Designing a nanobody against ThiS

The target was the bacterial thiamine biosynthesis protein ThiS.

Target sequence: MDFRFSRPYKTQVISIRLNGEWQKISETTHLAQLISELRVDIQKVAVAKNLEVVLRSELGNTRMQDGDEIEIFHAVGGG

Starting nanobody, numbered sequentially along the chain: EVQLVESGGGTVQPGGSLRLSCEVSGTVDNILSAGWDRQAPGKQRELVATINILKLTSYADSVKGRFAISRDKDKNTVYLEMNNLKPEDTAVYYCDVRYFNDENERIHSSWGQGTQVTVSS

Computed backbone of the complex, before any changes:
Amino acid sequence: MDFRFSRPYKTQVISIRLNGEWQKISETTHLAQLISELRVDIQKVAVAKNLEVVLRSELGNTRMQDGDEIEIFHAVGGG
Amino acid sequence: EVQLVESGGGTVQPGGSLRLSCEVSGTVDNILSAGWDRQAPGKQRELVATINILKLTSYADSVKGRFAISRDKDKNTVYLEMNNLKPEDTAVYYCDVRYFNDENERIHSSWGQGTQVTVSS
Repeated sequence: MDFRFSRPYKTQVISIRLNGEWQKISETTHLAQLISELRVDIQKVAVAKNLEVVLRSELGNTRMQDGDEIEIFHAVGGG
Repeated sequence: EVQLVESGGGTVQPGGSLRLSCEVSGTVDNILSAGWDRQAPGKQRELVATINILKLTSYADSVKGRFAISRDKDKNTVYLEMNNLKPEDTAVYYCDVRYFNDENERIHSSWGQGTQVTVSS
């Protein structure tokens, strides 16, 4: 394992804090997939990763790391 | 590795009530969402209700205000309370869950074999 020095633990189970609660997920799961598996209407929510809003167009390309804080909240217009 | 057993179906008159139960067994710590679908004979399978780990719920328009989905985390059971039942609610009801499996490091879906609900006068 260590002899070949490719990154040996690429496929990690990570812990994220999702709306205040710790959850296990794969580090290869993108935010769009997570939202899909939660069965949330992606058009009605906003997503923040570590206090930074993730644009809806970037959700499919945004991965997570161990310890990331993810907030999913209702994005009703309020102006 | 996750198994689902639905129960609570039966025959009722229009206007009646039923509570469906979906008992989830196996490794259940990472259930991301659960839901109920239904399929009447000769019809397409239809999403009825969902609930997720954030406790957000959604319902098909045809059942809003009549059905309520809930989850008892201690019992690993998903419920569908069905009130004011109508003949068009007659169908086989299927429970499903989406969960994370550490072994495969992937999100999986599992569903039960269904429970019959019949609403007839």

Every structure and binding outcome here was computed, and none was measured.

Trial 1. The starting nanobody was the first parent, meaning the best design so far. It received glutamate in place of Ser33 (CDR1) and histidine in place of Phe100 (CDR3). Ser33 had hydrogen-bonded to the target's Glu37 backbone and Arg39, while Phe100 had rested on target Val13, Lys24, Ile25 and Ser26. Under these mutations, the predicted interface became far weaker. No reliable pose emerged. Glutamate may have crowded the serine's site, and histidine may have been too polar for the patch around target Val13.

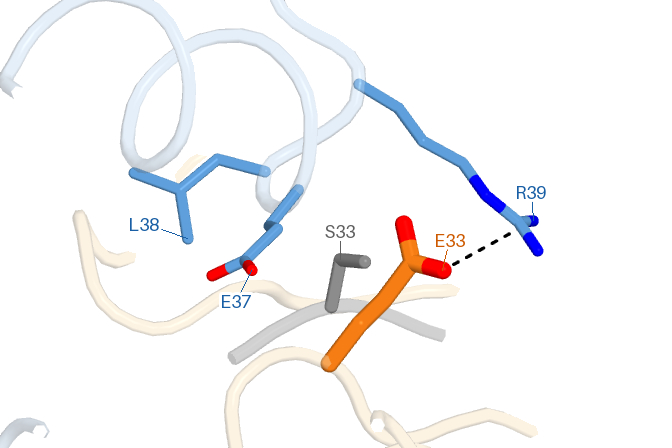
Glutamate in place of Ser33 beside target Glu37, Leu38 and Arg39, with the old side chain gray, the new one orange and target residues blue. Each close-up shows one of several predicted models, with close polar atoms joined by dashes; only those that persist from model to model count as bonds in the text.

Trial 2. CDR3 took alanine in place of Glu105, which had touched target Thr11 and Val13, and serine in place of Ile107, which had touched target Glu37. The prediction: essentially no change in binding, so the parent stayed. Ala105's backbone hydrogen-bonded to target Ser26 and Ser107 bonded to Glu37, but binder Arg98 lost its salt bridge to that glutamate. Gains and losses probably cancelled.

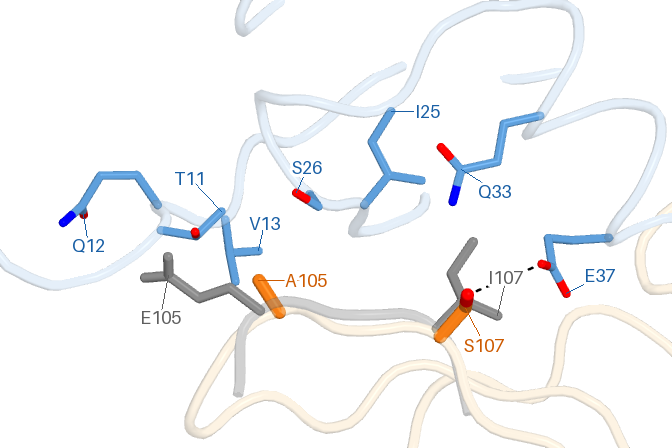
Alanine in place of Glu105 and serine in place of Ile107, near target Thr11, Val13, Ser26 and Glu37.

Trial 3. Glutamate went in place of Leu32 (CDR1), which had grazed target Glu37 and Leu38, and isoleucine in place of Asn52 (CDR2), which had hydrogen-bonded to the Leu38 backbone. Against the parent, the variant was computed to be far worse. It could not be placed with confidence. Isoleucine's side chain cannot hydrogen-bond, and the new glutamate may have been repelled by target Glu37.

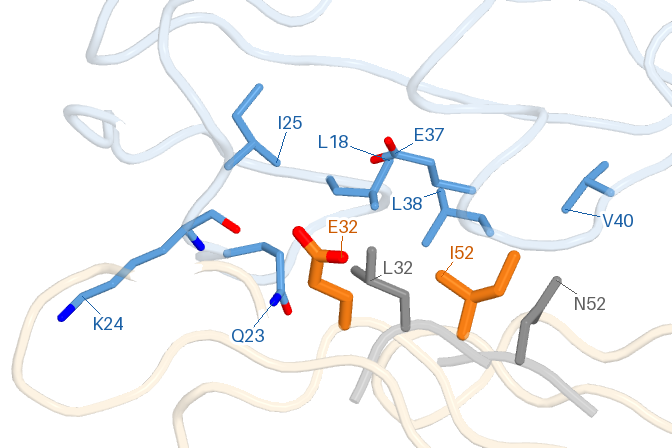
Glutamate in place of Leu32 and isoleucine in place of Asn52, near target Ile25, Glu37 and Leu38.

Trial 4. This variant had phenylalanine in place of the loosely touching Leu32 and alanine in place of Glu105, the neighbor of target Thr11 and Val13. Its predicted recognition of the target was greatly improved, and it became the parent. Phe32 reached target Ile25, Leu34, Glu37 and Leu38, Ala105 kept Thr11, and binder Asp29 gained a salt bridge to target Lys24. The ring plausibly filled an underused hydrophobic space between strand and helix, although it was not tested alone.

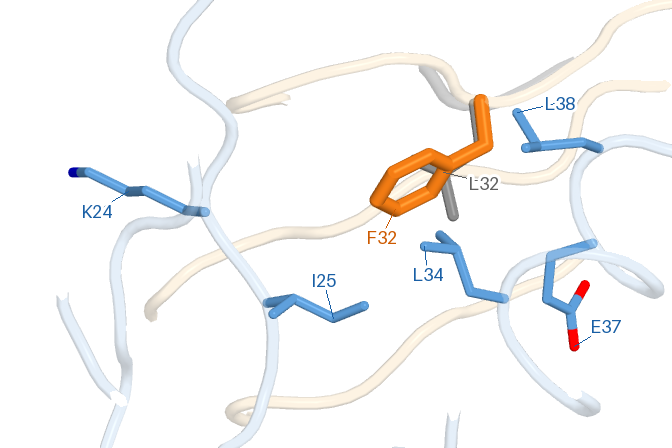
Phenylalanine in place of Leu32, among target Ile25, Leu34, Glu37 and Leu38.

Trial 5. The mutations were serine in place of Ala34 (CDR1), methionine in place of Leu56 (CDR2) and aspartate in place of Arg106 (CDR3). Ala34 had brushed target Arg39, Leu56 had touched target His74, and Arg106 had no lasting contact. With these in place, the binder was predicted to outperform the parent and replaced it. Met56 met target Val40 and Ile72, while the other two positions stayed peripheral. Methionine's flexible reach to hydrophobic residues was one possible reason.

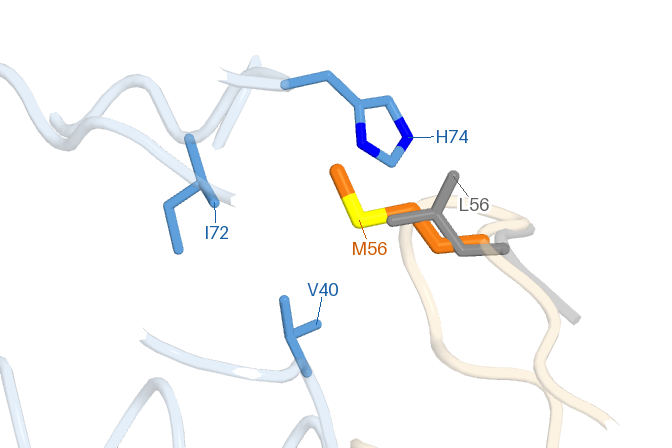
Methionine in place of Leu56, near target Val40, Ile72 and His74.

Trial 6. The binder took arginine in place of Asn52, methionine in place of Leu54 (CDR2) and proline in place of Phe100. Asn52 had bonded to target Leu38, Leu54 had lain against target Leu18, Asn19 and Ile72, and Phe100 had covered target Val13, Lys24 and Ile25. Under these mutations, the modelled interface became far weaker. No dependable pose was found. Arginine may have been too long for its site, and proline may have distorted CDR3.

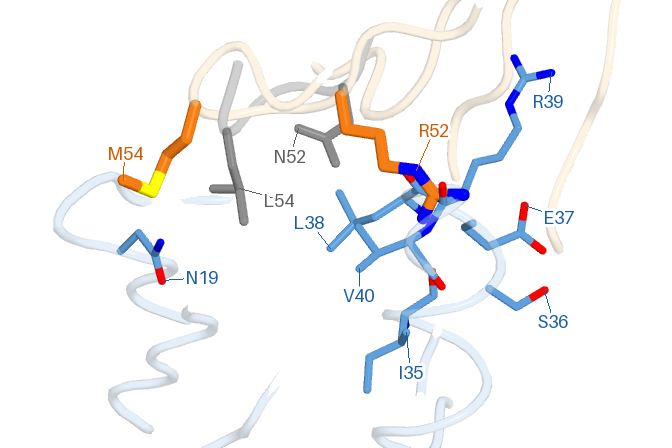
Arginine in place of Asn52 and methionine in place of Leu54, laid onto the parent's pose near target Asn19, Leu38 and Arg39.

Trial 7. CDR3 received leucine in place of Phe100, glutamate in place of Asp102 and serine in place of Ile107. Phe100 had covered target Val13, Lys24 and Ile25, Asp102 had salt-bridged to Lys24, and Ile107 had touched target Glu37. The computed result: a better binder, and the new parent. Leu100 kept the same partners, Glu102 both salt-bridged to Lys24 and lay against it, and Ser107 hydrogen-bonded to Glu37. Binder Asp29 lost its own bridge to Lys24. The mutations probably refined the fit, but their shares could not be separated.

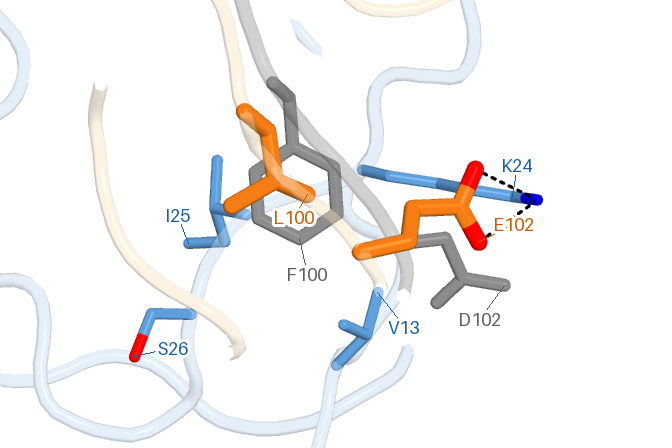
Leucine in place of Phe100 and glutamate in place of Asp102, beside target Val13, Lys24 and Ile25.

Trial 8. Tyrosine went in place of Ser33, valine in place of Asn52 and glutamine in place of Asp96 (CDR3). The first two had bonded to the backbone of target Glu37 and Leu38, and Asp96 had salt-bridged to target Arg39. Relative to the parent, predicted binding was far worse. Both backbone bonds vanished, Gln96 made only a hydrogen bond to Arg39, and binder Phe32 left target Ile25 and Leu34. A new salt bridge from binder Asp37 to Arg39 apparently could not compensate.

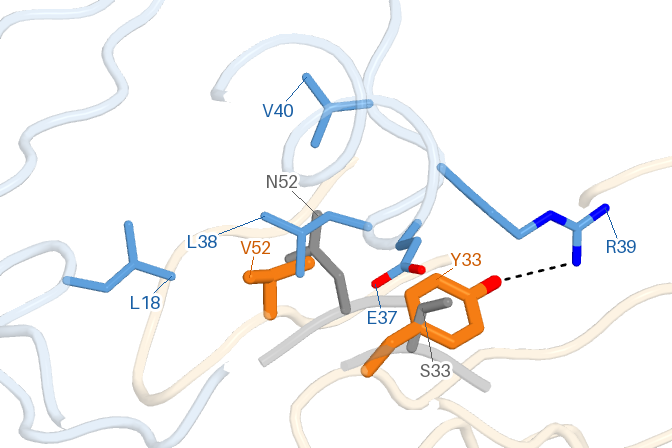
Tyrosine in place of Ser33 and valine in place of Asn52, beside target Glu37, Leu38 and Arg39.

Trial 9. This variant had histidine in place of Ile31 (CDR1), valine in place of Ser33 and tryptophan in place of Glu102. Ile31 had skimmed target Gln23, Ser33 had bonded to target Glu37 and Arg39, and Glu102 had paired with target Lys24. Modelled recognition was far poorer than in the parent. His31 made no stable contact, Val33 lost both hydrogen bonds, and Trp102 touched Lys24 without a salt bridge. Nonpolar contact seemed a poor substitute for these polar links.

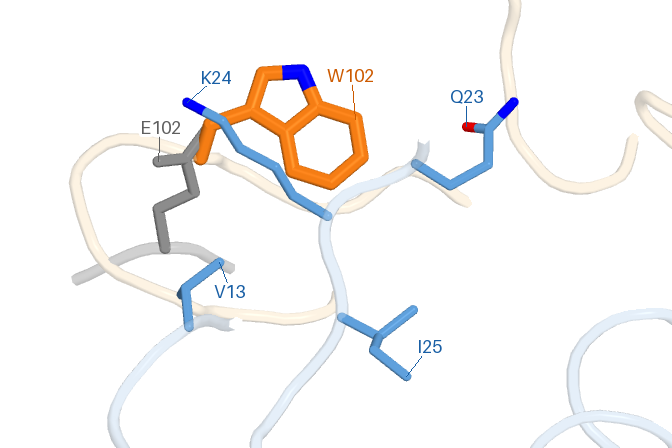
Tryptophan in place of Glu102, near target Val13 and Lys24.

Trial 10. The mutations were lysine in place of Gly35, leucine in place of Arg98 (CDR3) and asparagine in place of Ser107. Gly35 had lain near target Arg39, Arg98 had touched Arg39 and hydrogen-bonded to the target's Ser36 backbone, and Ser107 had bonded to target Glu37. With these in place, the binder was predicted to underperform the parent by a wide margin. Asn107 kept its bond, but Leu98 lost the one to Ser36. Lys35 put a positive charge against Arg39, which likely added repulsion.

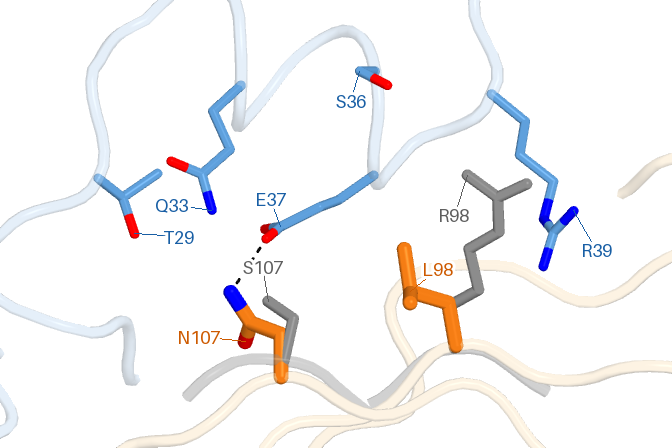
Leucine in place of Arg98 and asparagine in place of Ser107, near target Ser36, Glu37 and Arg39.

Trial 11. The binder took phenylalanine in place of Ser33, methionine in place of Leu100 and alanine in place of Glu102. Ser33 had bonded to target Glu37 and Arg39, and the other two had held target Val13 and Lys24. Under these mutations, the predicted interface became far weaker. The pose shifted, with Met100 moving to target Thr29, Gln33 and Glu37. Losing the serine's bonds and the glutamate's salt bridge may have let the binder slide.

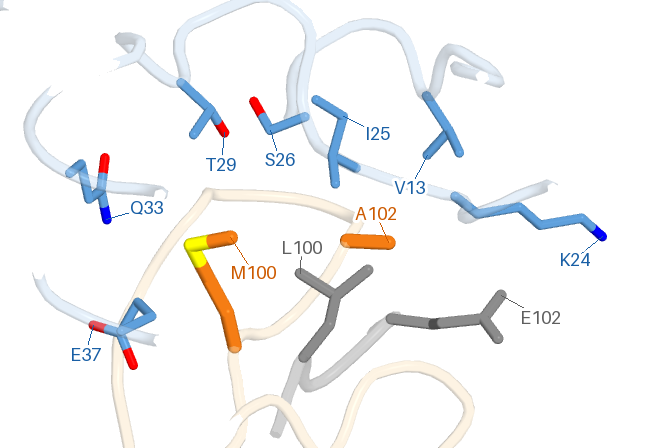
Methionine in place of Leu100 and alanine in place of Glu102, with target Val13, Lys24, Thr29, Gln33 and Glu37.

Trial 12. Glutamate went in place of Asp29 (CDR1), by now without a regular target contact, and proline in place of Arg98, the partner of the target's Ser36 backbone. The prediction: a much worse binder. Glu29 found no partner, Pro98 touched only target Arg39, and binder Leu100 left target Val13, Lys24 and Ile25. Proline could not make the hydrogen bond and probably reshaped the loop.

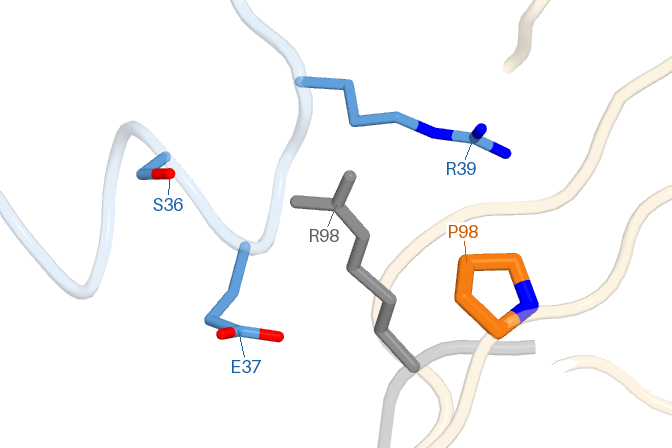
Proline in place of Arg98, near target Ser36, Glu37 and Arg39.

Trial 13. The mutations were aspartate in place of Ser34, aspartate in place of Asn52 and leucine in place of Arg98. Ser34 had grazed target Arg39, while Asn52 and Arg98 had bonded to the backbone of target Leu38 and Ser36. Against the parent, the variant was computed to be worse. Asp34 stayed marginal, and both backbone bonds were lost, a likely cause. Leu98 recurred here with a smaller loss than in trial 10, hinting that the accompanying mutations mattered too.

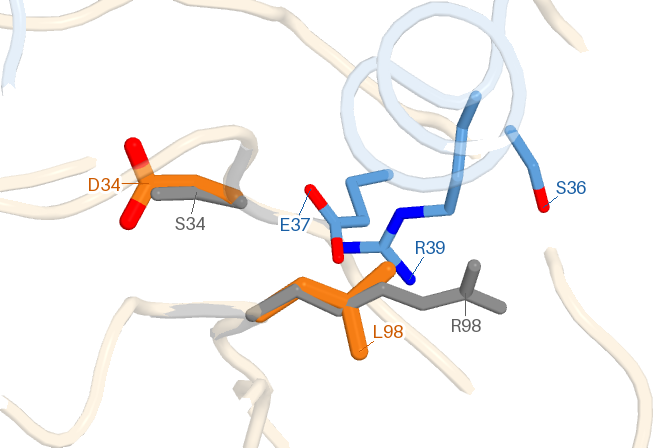
Leucine in place of Arg98 and aspartate in place of Ser34, near target Ser36, Glu37 and Arg39.

Trial 14. This variant had threonine in place of Ile53 (CDR2), isoleucine in place of Leu54 and aspartate in place of Arg98. Ile53 had touched target Gln23 and Leu38, Leu54 had touched target Leu18, Asn19 and Ile72, and Arg98 had bonded to target Ser36. Predicted recognition was far poorer than in the parent. The pose was too uncertain to interpret. Threonine offered less hydrophobic surface, and aspartate may have been repelled by target Glu37.

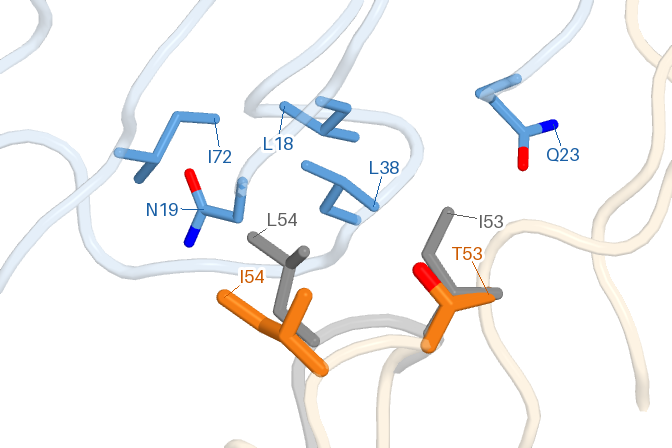
Threonine in place of Ile53 and isoleucine in place of Leu54, laid onto the parent's pose near target Leu18, Gln23, Leu38 and Ile72.

Trial 15. Tyrosine went in place of Ile31, which had skimmed target Gln23, and isoleucine in place of Leu54, which had lain against target Leu18, Asn19 and Ile72. With these in place, the binder was predicted to underperform the parent. Tyr31 made no lasting contact, and Ile54 kept all of leucine's partners. The contacts did not explain the decline.

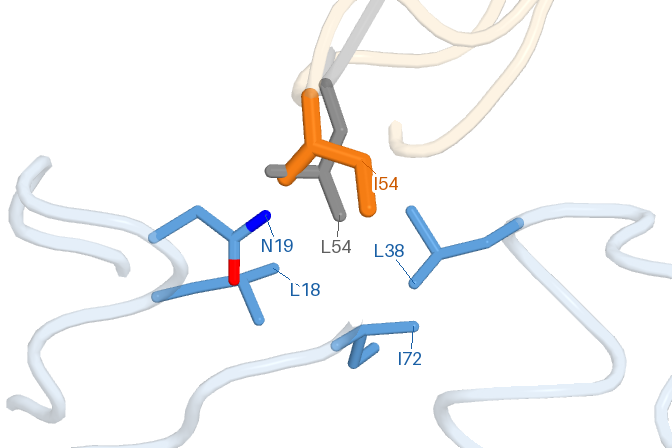
Isoleucine in place of Leu54, beside target Leu18, Asn19 and Ile72.

Trial 16. The binder took arginine in place of Ser33, alanine in place of Asp96 and arginine in place of Ser107. Both serines had bonded to target Glu37, and Ser33 and Asp96 had held target Arg39. Under these mutations, the computed interface became far weaker. No trustworthy pose remained. Removing Arg39's acidic partner while adding bulk and positive charge nearby was a plausible cause.

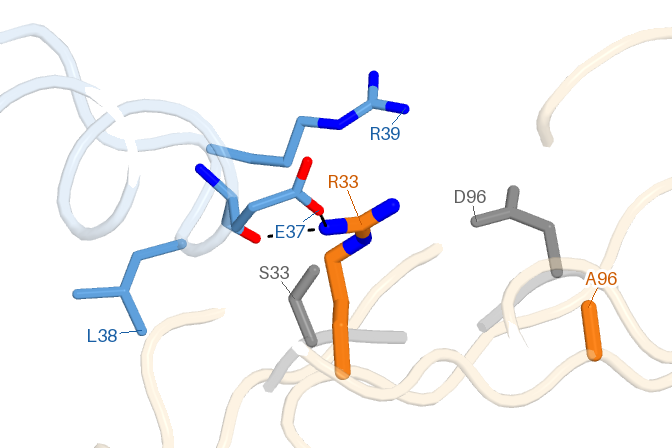
Arginine in place of Ser33 and alanine in place of Asp96, beside target Glu37, Leu38 and Arg39.

Trial 17. The mutations were tyrosine in place of Phe32, glutamate in place of Thr50 (CDR2) and aspartate in place of Val97 (CDR3). Phe32 had touched target Gln23, Ile25, Leu34 and Glu37, Thr50 had rested on target Arg39, and Val97 had only brushed it. The prediction: a much worse binder. The complex could not be modelled confidently. Tyrosine's hydroxyl may have suited the hydrophobic site poorly, or the new acids may have disturbed the binder's own packing.

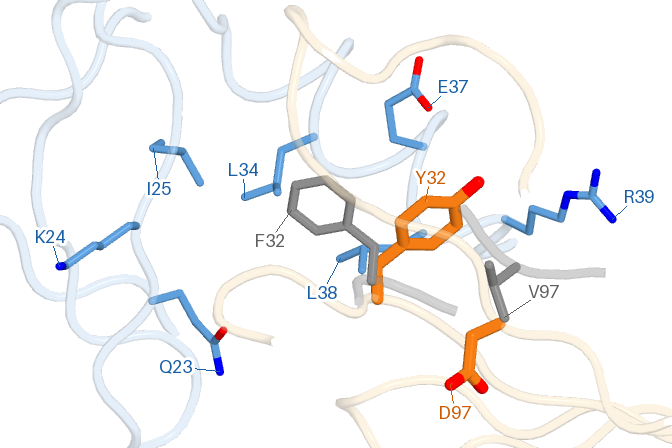
Tyrosine in place of Phe32 and aspartate in place of Val97, near target Ile25, Leu34, Glu37 and Arg39.

The best design overall came from trial 7. It carried Phe32, Ser34, Met56, Leu100, Glu102, Ala105, Asp106 and Ser107, had a confidently modelled interface, and was predicted to bind far better than the starting nanobody.

Final sequence: EVQLVESGGGTVQPGGSLRLSCEVSGTVDNIFSSGWDRQAPGKQRELVATINILKMTSYADSVKGRFAISRDKDKNTVYLEMNNLKPEDTAVYYCDVRYLNEENADSHSSWGQGTQVTVSS

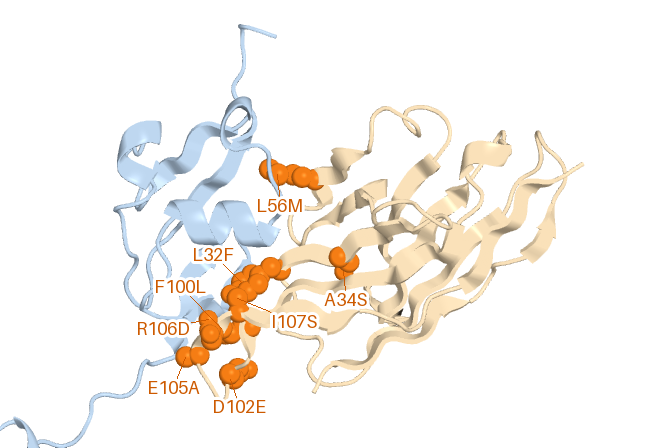
The final complex, with the target pale blue, the binder pale orange and side chains that differ from the start as orange spheres.

The predictions favored a polar grip on the end of the target's helix. Binder Arg98, Ser33 and Asn52 hydrogen-bonded to the backbone of target Ser36, Glu37 and Leu38, respectively. Binder Asp96 paired with target Arg39, and Ser107 bonded to Glu37.

Around that grip, they favored hydrophobic side chains: binder Phe32 against target Ile25 and Leu34, Ile53 against Leu38, Leu54 against Leu18 and Ile72, Met56 against Ile72, and Leu100 against Val13 and Ile25. Target Lys24 was best served by an acid at binder position 102.

The predictions disfavored replacing binder Ser33, Asn52 or Arg98, neutralizing Asp96 or Glu102, putting proline at 98 or 100, and adding positive charge beside target Arg39. Every trial combined mutations, so these preferences were inferred from patterns across variants.